Engineer: What surface does this antibody Fv cover on its target, a DUF6483 family protein from Clostridia?

Target: MVVKINIYKSIGEVVRNMGKILLKNQDINLDTASSSDFIAIILKGLILQKEYNKAENILFDEIEKNKSDQMYKIALDFYEVLSEKSNEELLEGNFSKEEILQGLKDIEAIFNKR

Starting Fv: VH: QVQLVQSGAEVKKPGASVKVSCKASGYTFTNHQLNWVRQATGQGLEWMGWISPYTGHTGYAQKFQGRVTMTRNTSISTAYMELSSLRSEDTAVYYCARGLRSRSLGQLAYWGQGTTVTVSS VL: QSVLTQPPSVSAAPGQKVTISCSGSSSNIGGFSVSWYQQLPGTAPKLLIYDDNKRPSGIPDRFSGSKSGTSATLGITGLQTGDEADYYCGTDDDSGSLQGVFGGGTKLTVL

Predicted complex (target, then binder):
Amino acid sequence: MVVKINIYKSIGEVVRNMGKILLKNQDINLDTASSSDFIAIILKGLILQKEYNKAENILFDEIEKNKSDQMYKIALDFYEVLSEKSNEELLEGNFSKEEILQGLKDIEAIFNKR
Amino acid sequence: QVQLVQSGAEVKKPGASVKVSCKASGYTFTNHQLNWVRQATGQGLEWMGWISPYTGHTGYAQKFQGRVTMTRNTSISTAYMELSSLRSEDTAVYYCARGLRSRSLGQLAYWGQGTTVTVSS
Amino acid sequence: QSVLTQPPSVSAAPGQKVTISCSGSSSNIGGFSVSWYQQLPGTAPKLLIYDDNKRPSGIPDRFSGSKSGTSATLGITGLQTGDEADYYCGTDDDSGSLQGVFGGGTKLTVL
Repeated sequence: MVVKINIYKSIGEVVRNMGKILLKNQDINLDTASSSDFIAIILKGLILQKEYNKAENILFDEIEKNKSDQMYKIALDFYEVLSEKSNEELLEGNFSKEEILQGLKDIEAIFNKR
Repeated sequence: QVQLVQSGAEVKKPGASVKVSCKASGYTFTNHQLNWVRQATGQGLEWMGWISPYTGHTGYAQKFQGRVTMTRNTSISTAYMELSSLRSEDTAVYYCARGLRSRSLGQLAYWGQGTTVTVSS
Repeated sequence: QSVLTQPPSVSAAPGQKVTISCSGSSSNIGGFSVSWYQQLPGTAPKLLIYDDNKRPSGIPDRFSGSKSGTSATLGITGLQTGDEADYYCGTDDDSGSLQGVFGGGTKLTVL
């Protein structure tokens, strides 16, 4: 699902607007609406807001429900984006390169490298 | 600085329920999973489950499925563990604990002081 | 039965070295980071070692951790009477749903 946005709006605003839309639809079961595409968008929005810990929590919560190849790719992409950030930017979100490395190790263990 | 302060001791009869609280401070409550661990007298540590305060999502050890409910109130930075259909073997000290990272079931760096629950006739 | 196996007790004299083993499987120690906890009588557990071999701030370097395959080891050198405690290993386990697991605990006596 794609929400039209002003080019100056952050991905975080798109994610918040999608959350409002989903909550507004009273007949939608959020569990059945939680697709991998929605998770990837939510993670990108949280990364933009430097909410790295919340993003990591959502990533692993979804992996518990859905250990698919698509979720594995989303997890690897998530940590790749974070690994490109400076130590200073990670620290602003109460995160570190150590946590990135540990997160990747956990992902590989959970998915057994297949 | 990180503190987890738990509610006081409880004495319960078999068949009752108990709800233990864990108030967090010194960090952003919604950034980290909280775990519940119990320990019967003279016994080892037993992991019960986790809650993600941001989402409310939980994972429970199979032994406690159907009897345990973990919840939270983010406005007061407090997590709760409720155990129903109590038996004498549920007599234990119950701890809340937080890991070093946003998500971690092991590596529990911060522990509450423990809440003694005694189940007796 | 604990998922992770530890000896029930160990002992050594003050100033000596002791090791405590923790044996698991590929679904836990083999894939996930190991932590160690010290529990003094009447207190909550305290994290001694995380990520297999790292010490939190304030833990002296006479405490060490290592991991090989599906086994982990806590080492304590320069034993002091204040080290008398129960020691637990812990890690994640994914043999079913992802869960935390602990060893059965080891009572250390300093004689």

Analyst: A mostly helical, highly charged face, with the acids Glu56, Asp61, Glu99 and Asp106, the lysines Lys54 and Lys105, and nonpolar spots at Ile58, Phe60 and Ile110. Every structure and outcome here comes from comparing computed models, with nothing measured. Binder residues are marked VH or VL and numbered sequentially along each chain.

Engineer: What happens in VH with aspartate in place of Asn31, tyrosine in place of His32 and phenylalanine in place of Tyr54?

Analyst: Little change is expected, so the starting design remains the template, the best so far. In CDR-H1, the aspartate forms a salt bridge with target Lys54 and the tyrosine hydrogen-bonds to Asn94. In CDR-H2, the phenylalanine adds packing against target Leu22. However, VH Thr30 loses its hydrogen bond to target Lys54.

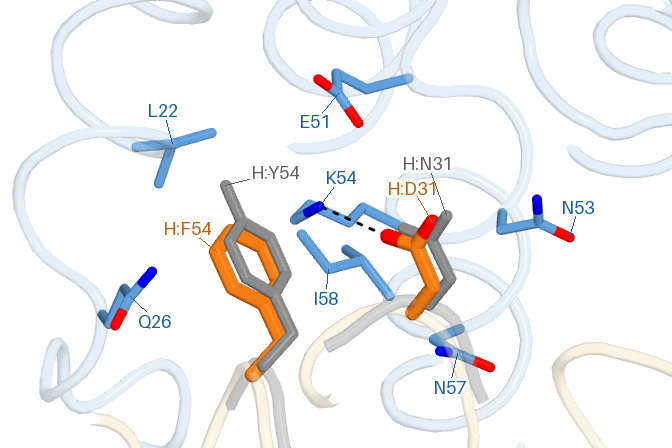
Phenylalanine in place of VH Tyr54 and aspartate in place of VH Asn31, old side chains gray and new orange, with target Leu22, Lys54 and Ile58 in blue. Dashes in these pictures mark polar contacts in a single prediction; only those that persist from model to model count as bonds in the text.

Engineer: And aspartate in place of VH Asn31 alone?

Analyst: That is expected to help, and it becomes the template. The hydrogen bond to target Lys54 turns into a salt bridge, while contacts with Asn53 and Asn57 persist. Pairing with the lysine apparently outweighs repulsion from nearby target Glu51, and the previous variant's other swaps seem to cancel that benefit.

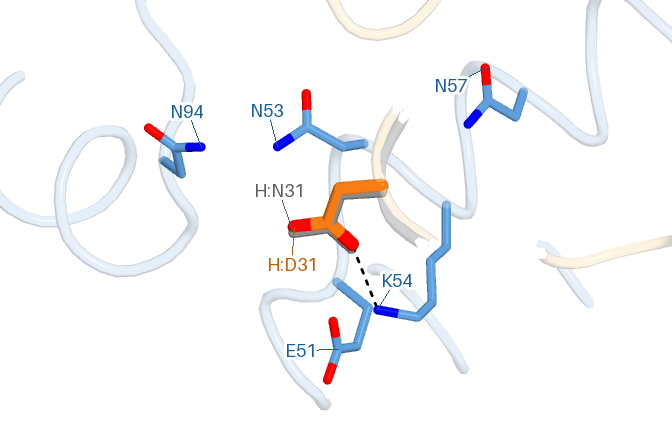
Aspartate in place of VH Asn31, with target Glu51, Asn53, Lys54 and Asn57.

Engineer: In VH CDR-H2, what about tyrosine in place of Ser52, valine in place of Tyr54 and glutamate in place of His57?

Analyst: Together they are expected to hurt badly. The old serine and histidine both meet target Asp61, and the old tyrosine rests against Lys54 and Ile58. The variant cannot be placed reliably, so crowding, lost packing and repulsion between acids are only possibilities.

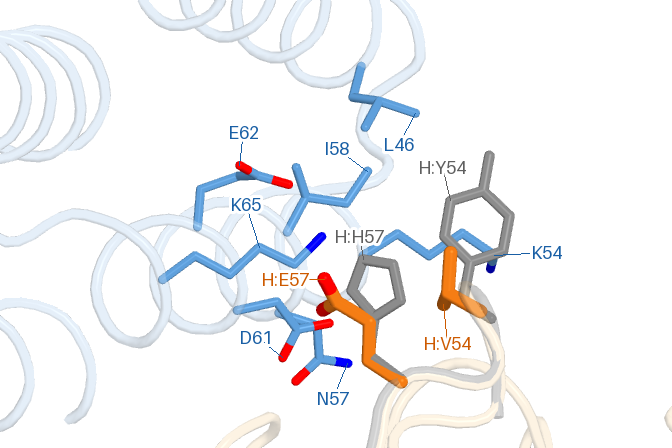
Valine in place of VH Tyr54 and glutamate in place of VH His57, overlaid on the template's pose near target Lys54, Ile58 and Asp61.

Engineer: How about methionine in place of VH Thr55 with tryptophan in place of VH Ser102?

Analyst: This pair is also expected to hurt greatly. The threonine hydrogen-bonds to target Asp61, and the CDR-H3 serine to Glu56 and Glu99. No dependable pose emerges, perhaps because bulky side chains fit poorly where small hydroxyl groups meet acids.

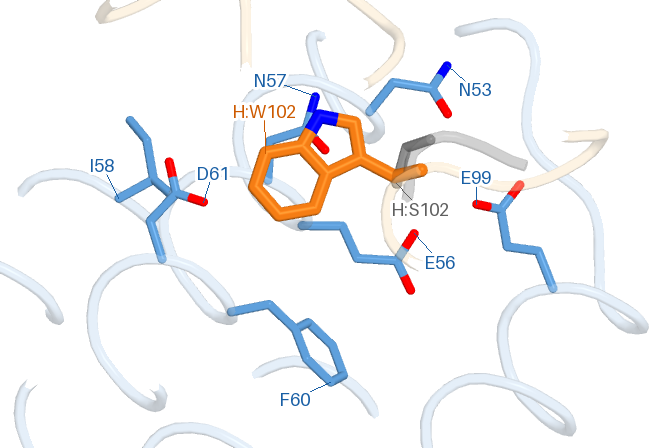
Tryptophan in place of VH Ser102, overlaid on the template's pose near target Asn53, Glu56 and Glu99.

Engineer: Take serine in place of VH Asp31, tyrosine in place of VH Trp50 and serine in place of VL Gly30.

Analyst: That variant is expected to hurt. The salt bridge to target Lys54 disappears, the smaller ring only grazes Asp61, and the VL serine hardly reaches Arg114. VH Thr30 and Ser102 lose hydrogen bonding too, so no single swap can be blamed.

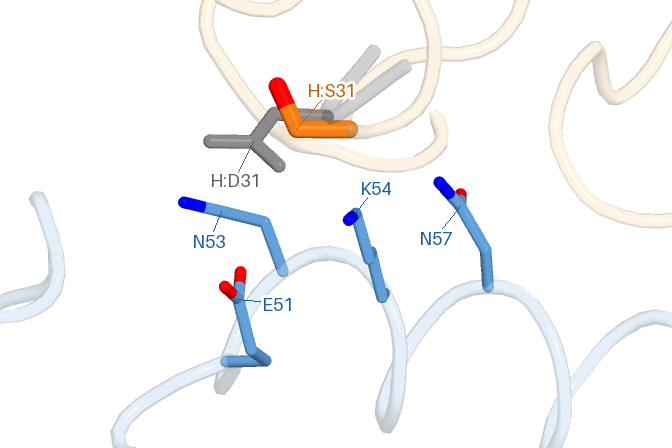
Serine in place of VH Asp31, with target Asn53, Lys54 and Asn57.

Engineer: What of tyrosine in place of VH Gln33, proline in place of VH Ser102 and aspartate in place of VL Ser33?

Analyst: They are expected to hurt severely, leaving the pose uncertain. The glutamine makes little contact, but VH Ser102 bonds to target Glu99 through both side chain and backbone, and VL Ser33 bonds to Gln102 and Lys105. Proline, lacking a hydroxyl and a backbone NH, is one plausible cause.

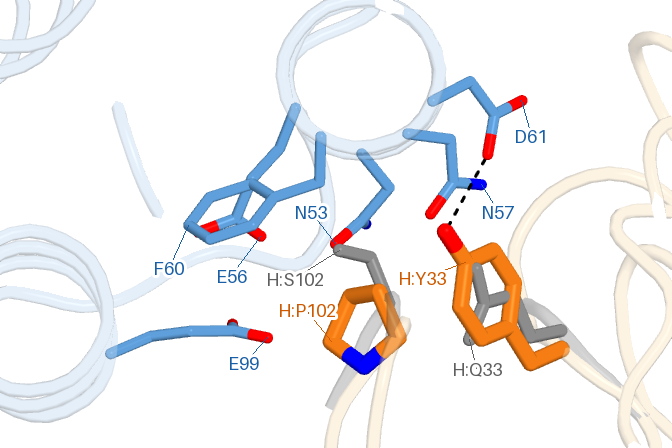
Proline in place of VH Ser102 and tyrosine in place of VH Gln33, with target Glu56, Asp61 and Glu99.

Engineer: What does isoleucine in place of VH Tyr54 do?

Analyst: It is expected to hurt a great deal. Both side chains lie against target Lys54 and Ile58, so the contacts don't explain the drop. A flat ring may fit there better than a branched chain.

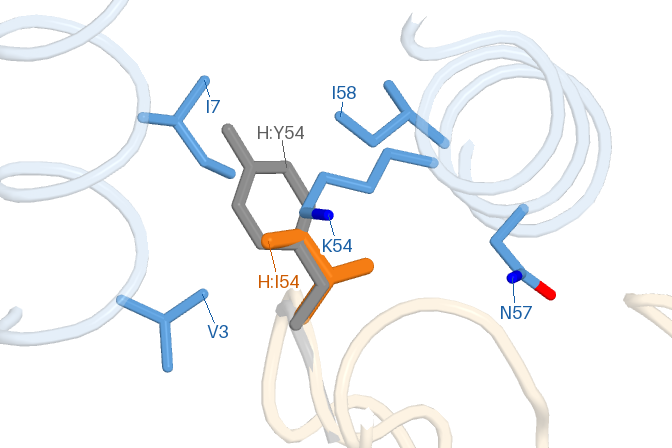
Isoleucine in place of VH Tyr54, with the old binder overlaid on the new pose near target Lys54 and Ile58.

Engineer: And phenylalanine in place of VH Asp31, plus aspartate in place of VL Ser26?

Analyst: The combination is expected to hurt sharply, and it yields no trustworthy pose. The CDR-L1 serine has no stable target contact, whereas the old aspartate pairs with target Lys54. Losing that charge is the likelier cause, though it isn't isolated here.

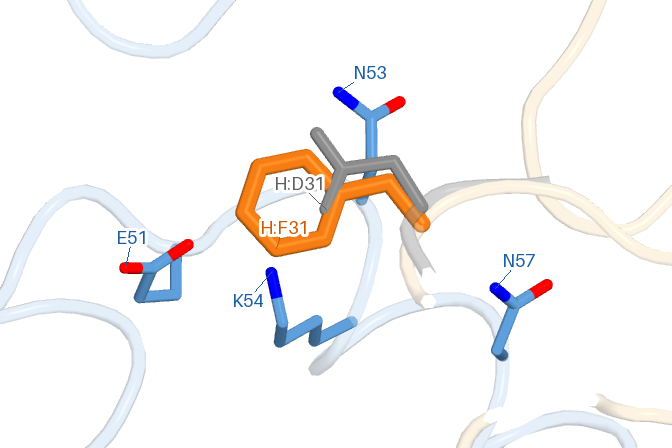
Phenylalanine in place of VH Asp31, overlaid on the template's pose near target Glu51 and Lys54.

Engineer: How does glutamine in place of VL Ser33 fare?

Analyst: By itself, it is expected to hurt badly. This CDR-L1 serine hydrogen-bonds to target Gln102 and Lys105. Glutamine is polar too but may be too long, which remains a guess without a reliable pose.

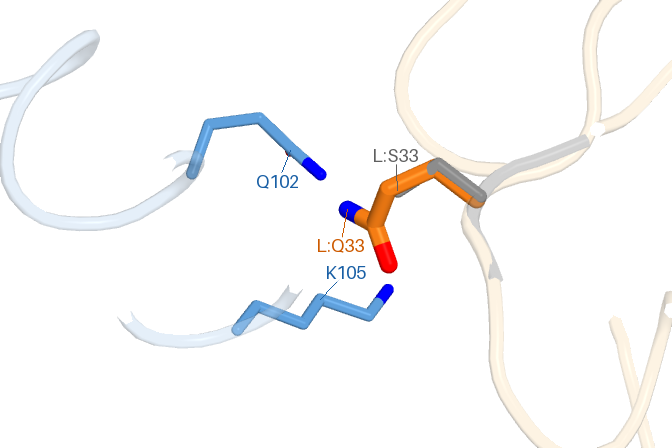
Glutamine in place of VL Ser33, overlaid on the template's pose near target Gln102 and Lys105.

Engineer: What about aspartate in place of VH His57 and histidine in place of VH Arg101?

Analyst: These are expected to help, and both enter the template. VH position 57 trades packing against target Asp61 for a salt bridge with Lys65, despite bringing two acids close. The new histidine lies against target Glu99 and Gln102, as the arginine does. Elsewhere, VL Tyr50 gains a hydrogen bond to target Glu98, and VL Asp51 a salt bridge to Lys105. Better charge pairing may explain the joint gain.

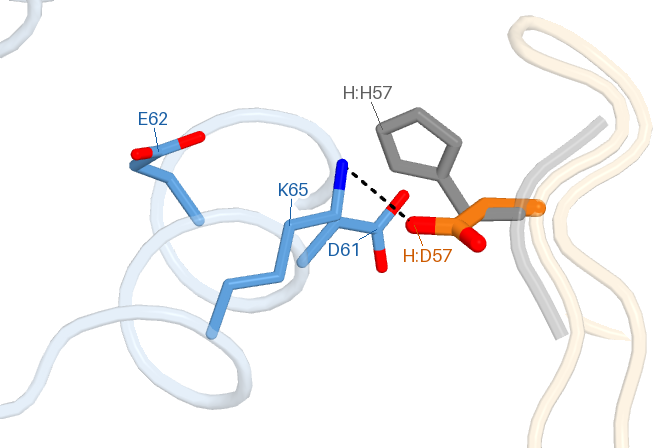
Aspartate in place of VH His57, with target Asp61, Glu62 and Lys65.

Engineer: Suppose this template has asparagine back in place of VH Asp31.

Analyst: The reversal is expected to hurt greatly. It removes the charge facing target Lys54, supporting a role for that salt bridge. The pose also becomes uncertain, although the starting design docks with asparagine, so the contacts don't fully explain the size of the loss.

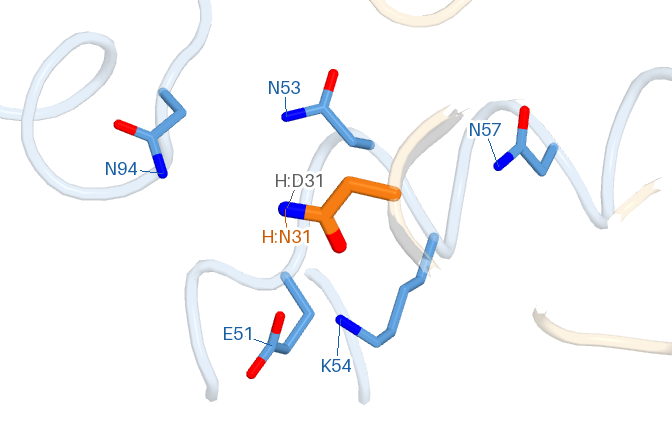
Asparagine in place of VH Asp31, overlaid on the template's pose near target Asn53 and Lys54.

Engineer: Consider arginine in place of VH Gln33, tyrosine in place of VH Arg103 and asparagine in place of VL Ser33.

Analyst: This set is expected to help and is carried forward. Where glutamine hydrogen-bonds to target Asp61, the CDR-H1 arginine forms salt bridges with Asp61 and Glu64. The CDR-H3 tyrosine exchanges a salt bridge with target Asp106 for a hydrogen bond, keeps Phe60 and adds packing against Glu56. The VL asparagine bonds to target Lys105 and Asp106, leaving Gln102.

The pose shifts as well: VH Thr55 settles against target Ile7 and Ile58, while VH Ser102 lets go of Glu99 and VL Tyr50 of Glu98. Moving the positive charge may suit these acids, but the credit belongs to the whole set.

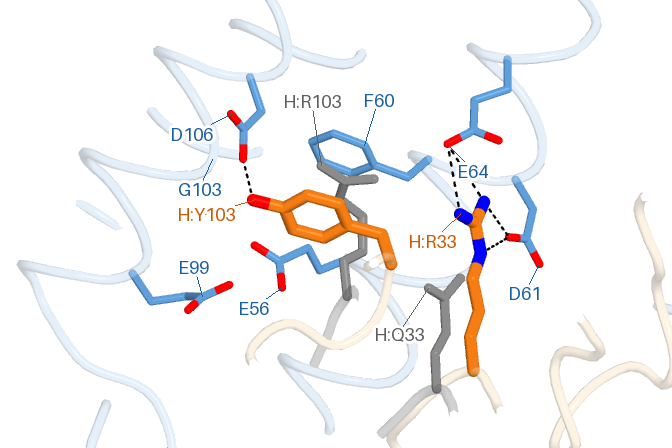
Tyrosine in place of VH Arg103 and arginine in place of VH Gln33, with target Phe60, Asp61, Glu64 and Asp106.

Engineer: What follows from histidine in place of VH Ser52 and lysine in place of VH Tyr103?

Analyst: They are expected to hurt severely, with no convincing placement of the Fv. The serine hydrogen-bonds to target Asn57 and Asp61, where histidine may be too large. Lysine could pair with target Asp106 but offers Phe60 no ring.

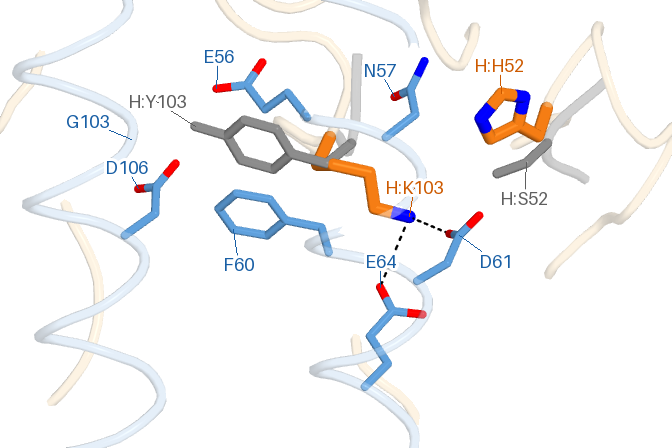
Lysine in place of VH Tyr103 and histidine in place of VH Ser52, with target Asn57, Phe60, Asp61 and Asp106.

Engineer: And phenylalanine in place of VH Tyr54 with aspartate in place of VL Gly31?

Analyst: The expected effect is about neutral, so the template stays. Phenylalanine keeps target Leu46, Lys54 and Ile58 but loses Ile11, while the CDR-L1 aspartate turns a marginal position into a salt bridge with Arg114. The hydroxyl may be dispensable, or the swaps may offset each other.

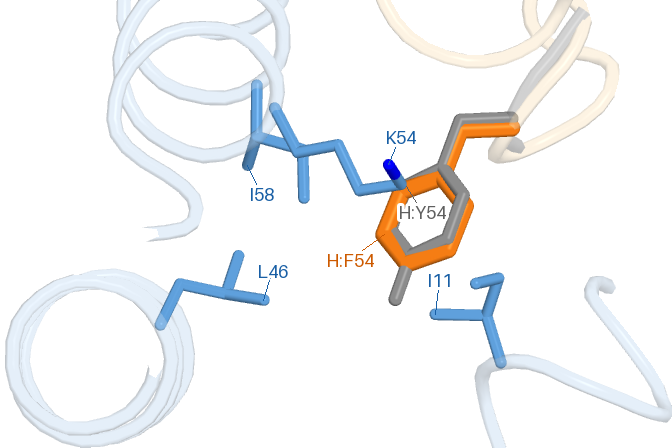
Phenylalanine in place of VH Tyr54, with target Ile11, Leu46, Lys54 and Ile58.

Engineer: How about asparagine in place of VH Asp31 with threonine in place of VH Tyr103?

Analyst: That is expected to hurt a great deal. It removes both the charge paired with target Lys54 and the ring against Glu56, Phe60 and Asp106. The pose is unresolved, and either loss could matter.

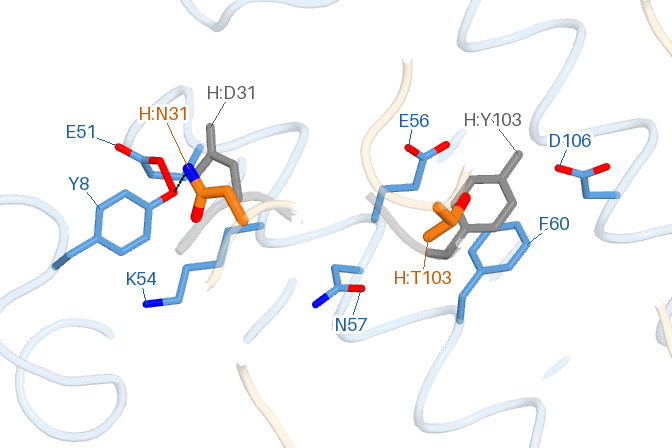
Threonine in place of VH Tyr103 and asparagine in place of VH Asp31, with target Lys54, Phe60 and Asp106.

Engineer: What about arginine in place of VH His101 and serine in place of VL Asp94?

Analyst: No real difference is expected, and neither is kept. Arginine retains target Gln102 but loses Glu99, and the CDR-L3 serine gives up Lys113. A new salt bridge from VL Lys54 to target Glu98 may compensate.

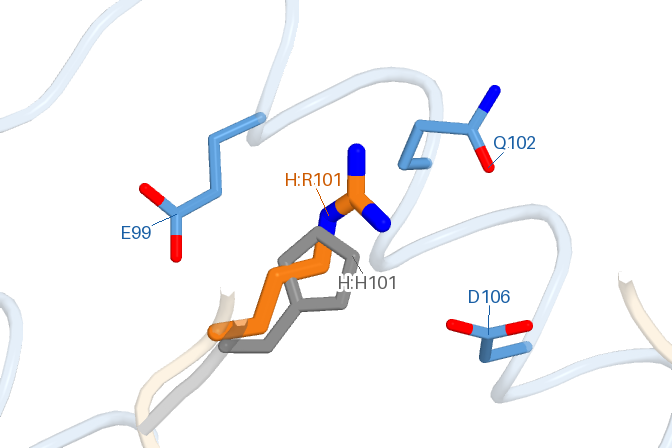
Arginine in place of VH His101, with target Glu99, Gln102 and Asp106.

Engineer: Which design comes out best overall?

Analyst: The template carrying VH Asp31, Arg33, Asp57, His101 and Tyr103, with VL Asn33. It is predicted to be far better than the start, and its interface is confidently modelled.

Its sequence: VH: QVQLVQSGAEVKKPGASVKVSCKASGYTFTDHRLNWVRQATGQGLEWMGWISPYTGDTGYAQKFQGRVTMTRNTSISTAYMELSSLRSEDTAVYYCARGLHSYSLGQLAYWGQGTTVTVSS VL: QSVLTQPPSVSAAPGQKVTISCSGSSSNIGGFNVSWYQQLPGTAPKLLIYDDNKRPSGIPDRFSGSKSGTSATLGITGLQTGDEADYYCGTDDDSGSLQGVFGGGTKLTVL

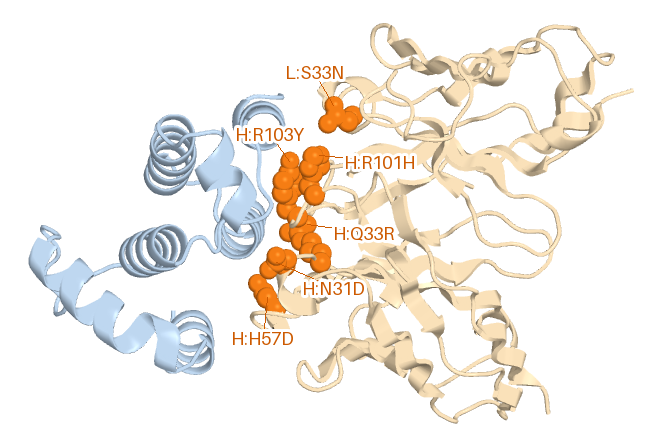
The whole final complex, target pale blue and binder pale orange, with side chains that differ from the start as orange spheres.

Engineer: So what does this target want from a binder?

Analyst: The predictions favor locally matched charges, most clearly aspartate at VH 31 facing target Lys54. Combined swaps also support arginine at VH 33 for target Asp61 and Glu64, aspartate at VH 57 for Lys4 and Lys65, and tyrosine at VH 103 for Phe60 and Asp106. They favor an aromatic ring at VH 54 against target Leu46 and Ile58, and compact polar side chains at VH 52, 55 and 102 and VL 33.

Single swaps argue against neutralizing VH Asp31, isoleucine at VH 54 and glutamine at VL 33. Bulk at VH 52, 55 or 102, and proline at VH 102, also look unfavorable, though that evidence comes only from combinations.